The target was the DUF2007 domain-containing protein from Phocaeicola paurosaccharolyticus.

Target sequence: MTLKSLPQMQNSYQLAILKSILDDEEIPYFVRNENLSAAYGFIPDFQEELQVSEENYDRAIEIIKKGFPEITIE

Starting nanobody, numbered sequentially along the chain: QVQLQESGGGLVQPGGSLRLSCTASESLSNFLIMGWYRQISGKERELVARILKYLDLKDYSDSVKGRFTITRDNTKNTVYLQMNSLKRGDTAVYYCNAFGREGGRLESIWGQGTQVTVSS

Predicted structure:
Amino acid sequence: MTLKSLPQMQNSYQLAILKSILDDEEIPYFVRNENLSAAYGFIPDFQEELQVSEENYDRAIEIIKKGFPEITIE
Amino acid sequence: QVQLQESGGGLVQPGGSLRLSCTASESLSNFLIMGWYRQISGKERELVARILKYLDLKDYSDSVKGRFTITRDNTKNTVYLQMNSLKRGDTAVYYCNAFGREGGRLESIWGQGTQVTVSS
């Protein structure tokens, strides 16, 4: 099973909204806090890196593209 | 097919207020996110505010925090944007956006836009 990182959200409200949608869509996600502790000395939730399985990646990206259209995804 | 109808735009002096309305042709319960975006002439469309369906979670751009308030009224299928302390830089076309399920697919739906002009 290969995990893929989702685009990082810009604030805690965006992140909370994305997590709620992923839960509603029954898309399992995993939280990774890589690089956050170096910036703050603790880990704020909005800078969490979310990962999903390769199987769910395209669905998760579609949610981000359509639900957060101001976020540019390459 | 779901449609969004914006209203409430117009001409206002700096420091003034306007309230935008966005009414959906179907229940707001079908949408996960409702929001407002704007396009300032010559610029890309940008987020103004969004609100999550089930929680009182609201996300505002930094440029409008403390001045604008997004609310929803499920009984009227309407989302509002209260715009206070308007500035000339708020002049833009404002678009309503809804994201949710329609016909088993996740869809993003846009209104046609309403012009807000802040000028003395």

All structures and binding changes came from a computational model of the interface and were not measured.

## Round 1: R50->G

Binder R50, in CDR2, lay against target I17 and F68 and formed a salt bridge with E70. With R50->G, predicted binding was weaker than for the starting design, which remained the template, the best design so far. Glycine made no lasting contact, and a new hydrogen bond from binder D59 to target Q14 apparently could not replace the lost packing and charge pairing.

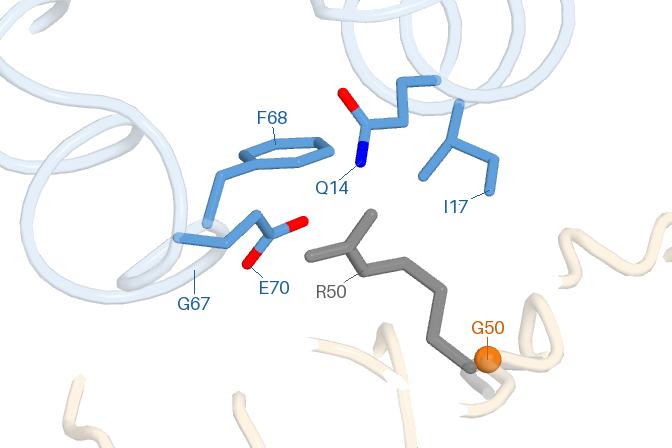
R50->G near target Q14, I17, F68 and E70, with the old side chain in gray, the new residue in orange and target residues in blue. Each close-up shows one of several predicted models, with close polar atoms joined by dashes; the discussion ignores those that don't recur across predictions.

## Round 2: F99->W

The substitution F99->W enlarged a CDR3 ring that rested on target I63, K66 and G67. It was strongly disfavored by the calculation. The model found no reliable binding pose, so new contacts could not be assigned. The indole may have been too large for a site pressed against the target helix at G67.

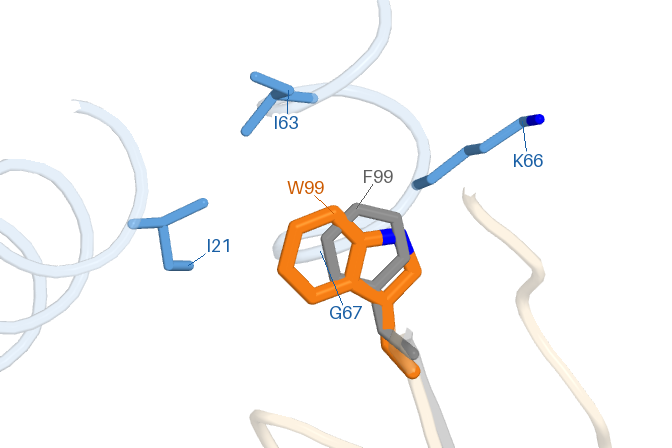
F99->W with target I21, I63, K66 and G67.

## Round 3: K58->Y

In CDR2, K58->Y replaced a lysine that only grazed target Y13. Predicted binding was essentially unchanged, and the template was kept. Tyrosine had the same marginal contact, suggesting that this side chain contributed little. A hydrogen bond appeared between binder R50 and the backbone of target G67 without evident benefit.

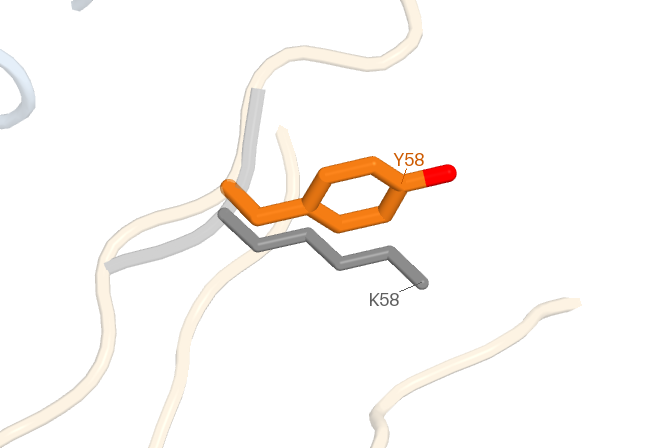
The K58->Y substitution in the binder.

## Round 4: Y54->K

Y54->K placed a positive charge in CDR2, where tyrosine had made only glancing contact with target D24. The variant was predicted to bind better and became the template. K54 formed a salt bridge with D24, and binder R50 gained the hydrogen bond to the target G67 backbone. That bond had brought no advantage in round 3, so pairing a flexible, basic side chain with the aspartate was the likelier cause.

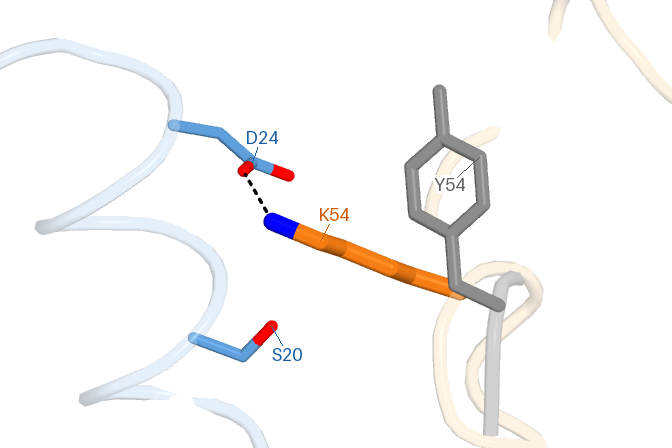
Y54->K beside target S20 and D24.

## Round 5: L106->R

Binder L106, in CDR3, contacted target E25 and I63, and its backbone hydrogen-bonded to K66. L106->R was predicted to destabilize the complex and was not retained. Arginine kept the I63 and K66 contacts and formed salt bridges with target E25 and E62, but it also approached target R59, and binder R50 lost its bond to target G67. Repulsion from R59 and the cost of partly burying a charge may have outweighed the new salt bridges.

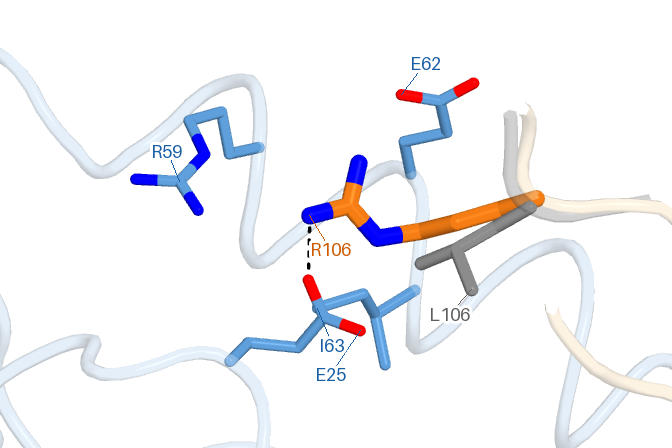
L106->R among target E25, R59, E62 and I63.

## Round 6: L106->P

L106->P exchanged the same leucine, which lay against target E25 and I63, for a compact ring. The calculation disfavored it, and leucine stayed. Proline preserved the backbone hydrogen bond to target K66 but touched E62 in place of E25 and I63, while binder R101 added packing against E25. Together with round 5, this suggested a preference for an uncharged side chain long enough to reach I63.

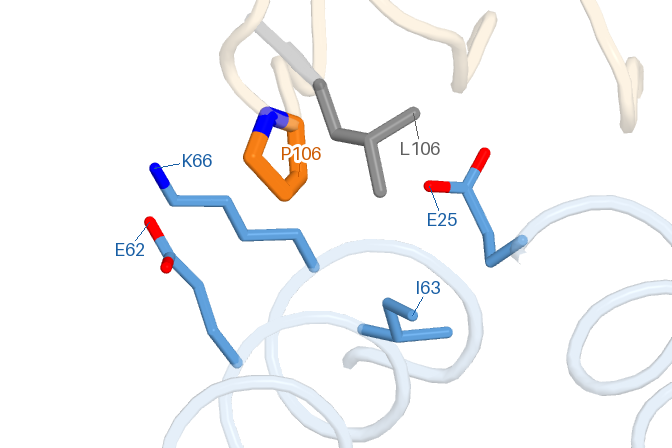
L106->P with target E25, E62, I63 and K66.

## Round 7: L52->I

The CDR2 substitution L52->I moved the branch point of a side chain that touched target I17 and I21. The variant was predicted to bind worse and was set aside. Isoleucine reached I17 but not I21, and the bond from binder R50 to target G67 disappeared. Because the isomers are similarly hydrophobic, leucine's shape probably fitted this helix face better.

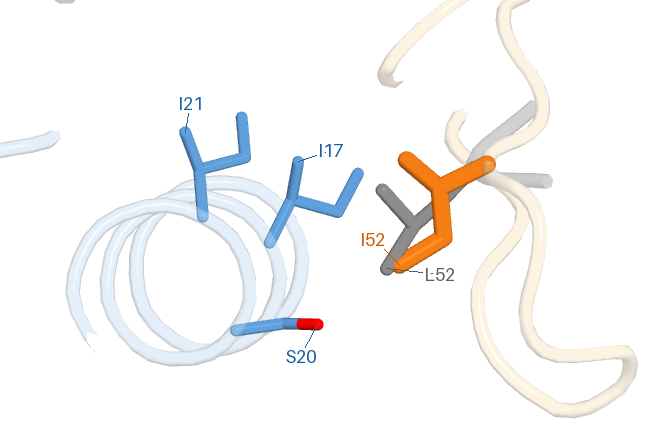
L52->I beside target I17, S20 and I21.

## Round 8: I33->Y, R50->I and S108->E

This round combined I33->Y in CDR1, R50->I in CDR2 and S108->E in CDR3. I33 had nestled among target I17, I21, G67 and F68; R50 had engaged target I17, G67, F68 and E70; and S108 had hydrogen-bonded to the target K66 backbone. Predicted binding was much weaker, and none was kept. The complex could not be modelled with confidence. Crowding at position 33 and loss of the E70 salt bridge were plausible causes, but the individual effects could not be separated.

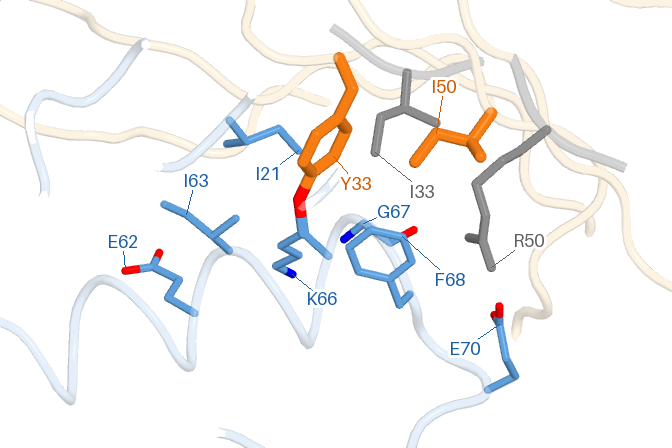
I33->Y and R50->I with target residues including I21, G67, F68 and E70.

## Round 9: L32->Y

L32->Y put a phenol in place of a CDR1 leucine whose only partner was target I21. The substitution was favored by the calculation and joined K54 in the template. Tyrosine retained I21, extended to target D24 and E25, and hydrogen-bonded to E25. Elsewhere, binder L106 shifted from target E25 to E62, and binder R101 came near the like-charged target R59. Tyrosine probably suited this boundary because its ring could cover nonpolar surface while its hydroxyl met the acidic edge.

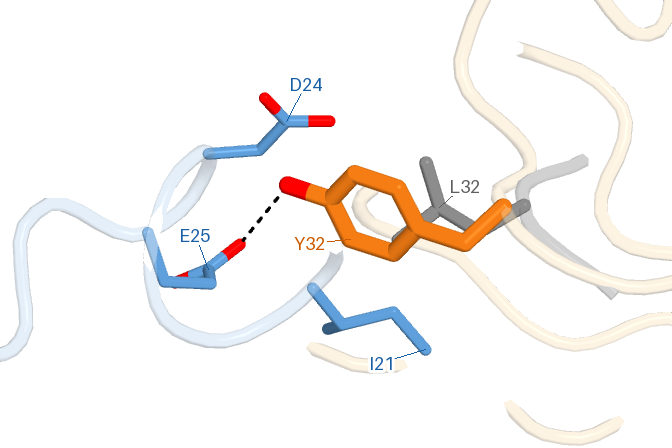
L32->Y with target I21, D24 and E25.

## Round 10: I33->W, F99->V and R101->Y

I33->W in CDR1 was introduced with F99->V and R101->Y in CDR3. Between them, I33 and F99 had covered target I17, I21, I63, K66, G67 and F68, while R101 had formed a salt bridge with target E25. The combination was predicted to destabilize the complex severely and was discarded. No dependable pose emerged. Excess bulk at position 33, reduced packing at 99 and a missing charge at 101 could each have contributed.

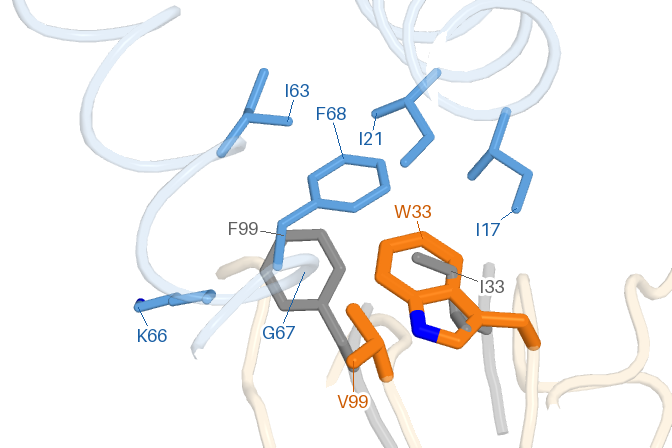
I33->W and F99->V with target I17, I21, I63, K66, G67 and F68.

## Round 11: L57->I

Binder L57, in CDR2, rested against target A16 and I17. L57->I was neither favored nor disfavored by the calculation, so the template kept leucine. Isoleucine held on to I17 and traded A16 for target Y13. In contrast to position 52, a replacement contact was available here, which may explain why the same exchange was tolerated.

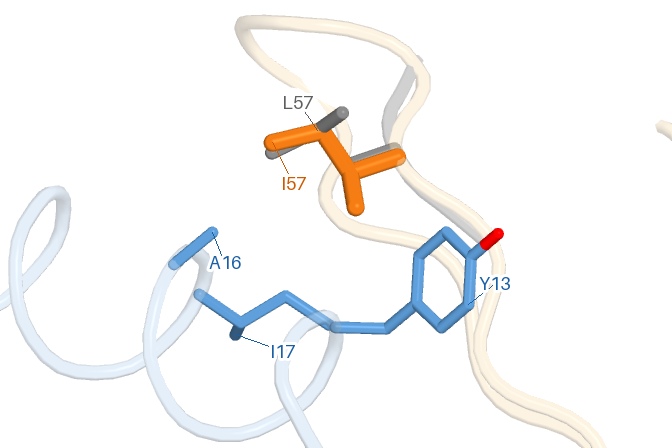
L57->I near target Y13, A16 and I17.

## Round 12: S108->Y

S108->Y replaced a small CDR3 residue that touched target K66 and hydrogen-bonded to its backbone. The variant was predicted to bind far worse and was dropped. Tyrosine lay against target K66 and P69 but lacked that hydrogen bond, although binder R50 regained its own to target G67. Serine's short reach probably placed a hydroxyl at the backbone in a way the much longer tyrosine could not.

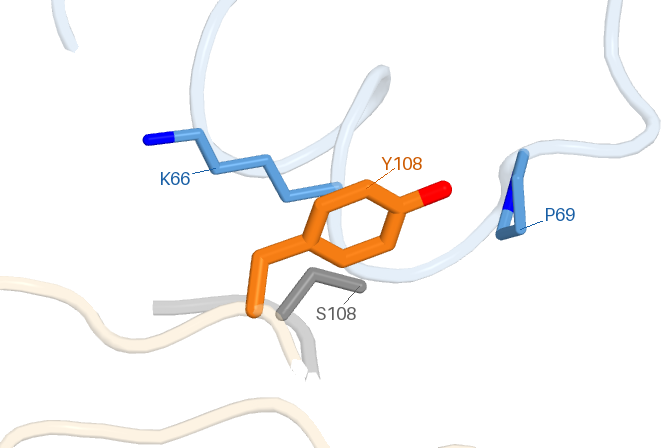
S108->Y beside target K66 and P69.

## Round 13: K58->S

K58->S shortened the CDR2 lysine at the fringe of target Y13 and removed its charge. The calculation showed no appreciable difference, and lysine was retained. Serine likewise only brushed Y13. Similar results for lysine, tyrosine and serine suggested that the position was peripheral to the interface.

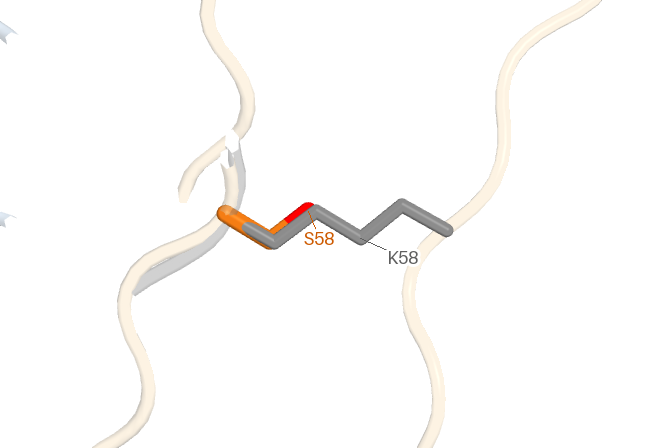
The K58->S substitution in the binder.

## Round 14: G103->R

Binder G103, in CDR3, had no persistent contact with the target. G103->R left predicted binding about where it was and was not adopted in this round. Arginine found no partner either, so its charge was presumably too far from the target's acidic residues to matter.

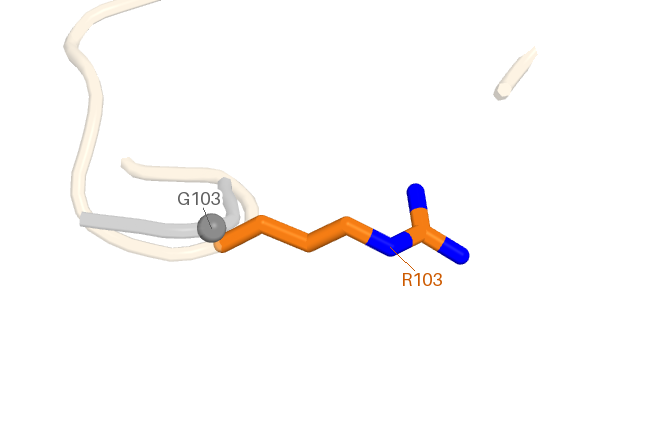
The binder around G103->R.

## Round 15: G100->L

G100->L added a hydrophobic side chain at another CDR3 glycine without a regular target partner. The variant was predicted to bind about as well as the template, which was kept. Leucine did not engage the target. Binder L52 gained contact with target I21, and binder D59 and R101 lost their like-charge approaches to target E70 and R59, respectively, but these shifts appeared to have little net effect.

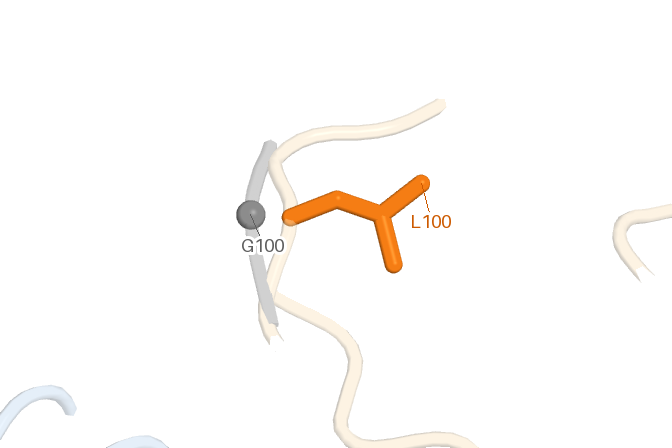
The binder around G100->L.

## Round 16: Y32->I, D59->H and S108->Y

Y32->I in CDR1, D59->H in CDR2 and S108->Y in CDR3 were made together. Y32 had spanned target I21, D24 and E25; D59 had hydrogen-bonded to target N11, touched Y13 and sat near E70; and S108 had bonded to the target K66 backbone. The calculation strongly disfavored the set, and the template stood.

I32 touched only target I21, H59 lay against Y13 and Q14, and Y108 met K66 and P69. The hydrogen bonds of the replaced residues were all lost. Given round 12, S108->Y might have sufficed to cause the decline, and the effect of D59->H remained unknown.

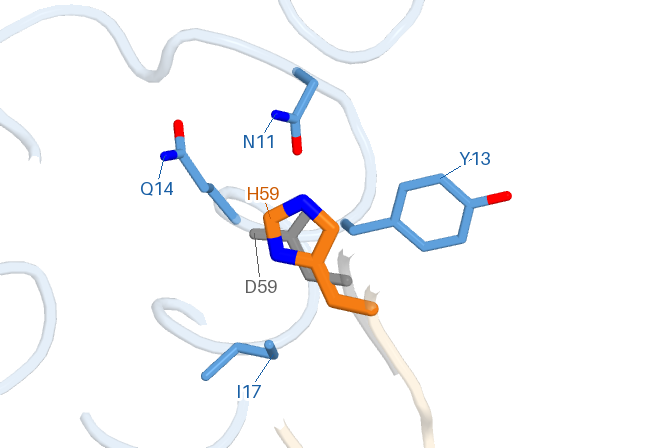
D59->H with target N11, Y13, Q14 and I17.

## Round 17: L55->V

L55->V trimmed a CDR2 leucine that lightly brushed target S20. Predicted binding hardly moved, and the substitution was not carried forward. Valine had no sustained contact with the target, implying that the original one had been worth little.

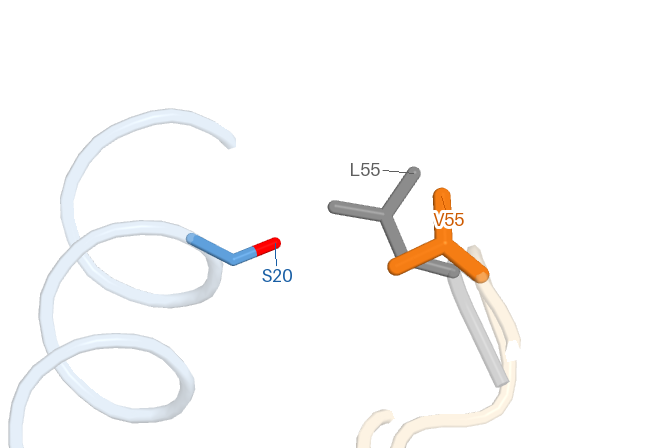
L55->V near target S20.

## Round 18: M34->I, K53->I and G103->R

M34->I in CDR1, K53->I in CDR2 and G103->R in CDR3 changed residues that lacked consistent target contacts. Together they were predicted to stabilize the complex, and all entered the template. The new side chains did not engage the target either, so direct contacts did not explain the gain. The like-charge approaches of binder D59 and R101 disappeared, but that had also happened without benefit in round 15. G103->R alone had been neutral, which hinted at an indirect effect involving M34->I or K53->I, perhaps on loop conformation.

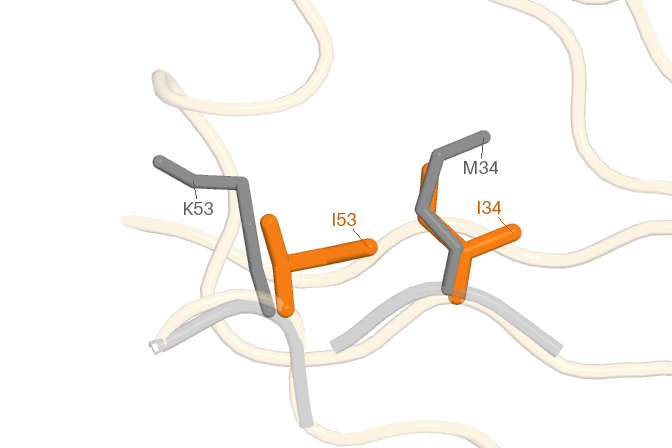
M34->I and K53->I in the binder.

## Final design and target preferences

The best design came from round 18 and was predicted to bind far better than the starting nanobody, with a confidently modelled interface. It carried L32->Y, M34->I, K53->I, Y54->K and G103->R.

Final sequence: QVQLQESGGGLVQPGGSLRLSCTASESLSNFYIIGWYRQISGKERELVARILIKLDLKDYSDSVKGRFTITRDNTKNTVYLQMNSLKRGDTAVYYCNAFGRERGRLESIWGQGTQVTVSS

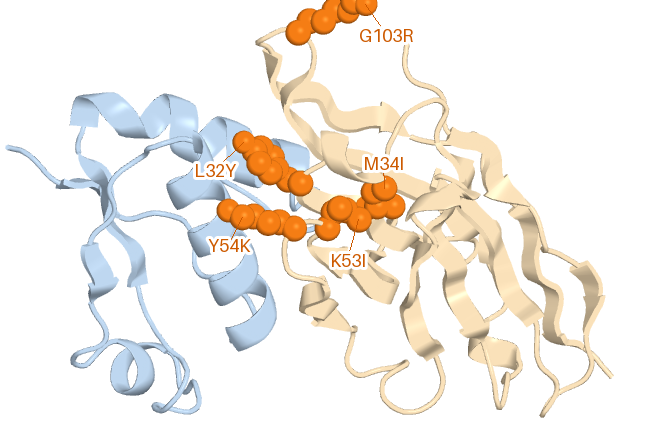
The final complex, with the target in pale blue, the binder in pale orange and side chains that differ from the start as orange spheres.

The predictions favored closely fitted nonpolar side chains over the target surface formed by I17, I21, I63, G67 and F68. Binder I33 and F99 covered its center, flanked by L52, L106 and leucine or isoleucine at position 57. Framework residues Y37, L47 and W110 covered target P69 and E70 but were never varied.

Around that patch, the calculation preferred polar groups matched in charge and reach: binder R50 for target E70, K54 for D24, Y32 for the boundary between I21 and E25, and the small S108 for the K66 backbone. Binder R101 paired with target E25, and binder D59 hydrogen-bonded to target N11 and Q14, although neither was tested alone.

The predictions argued against enlarging binder F99 to tryptophan or S108 to tyrosine, removing the R50 side chain, changing the branching of L52, or placing arginine or proline at position 106. Added salt bridges did not guarantee a predicted gain, as the arginine beside target R59 showed, and single substitutions at binder positions 55, 58, 100 and 103 made little difference. The best-explained predicted gains left the hydrophobic center intact and added complementary contacts to target D24 and E25.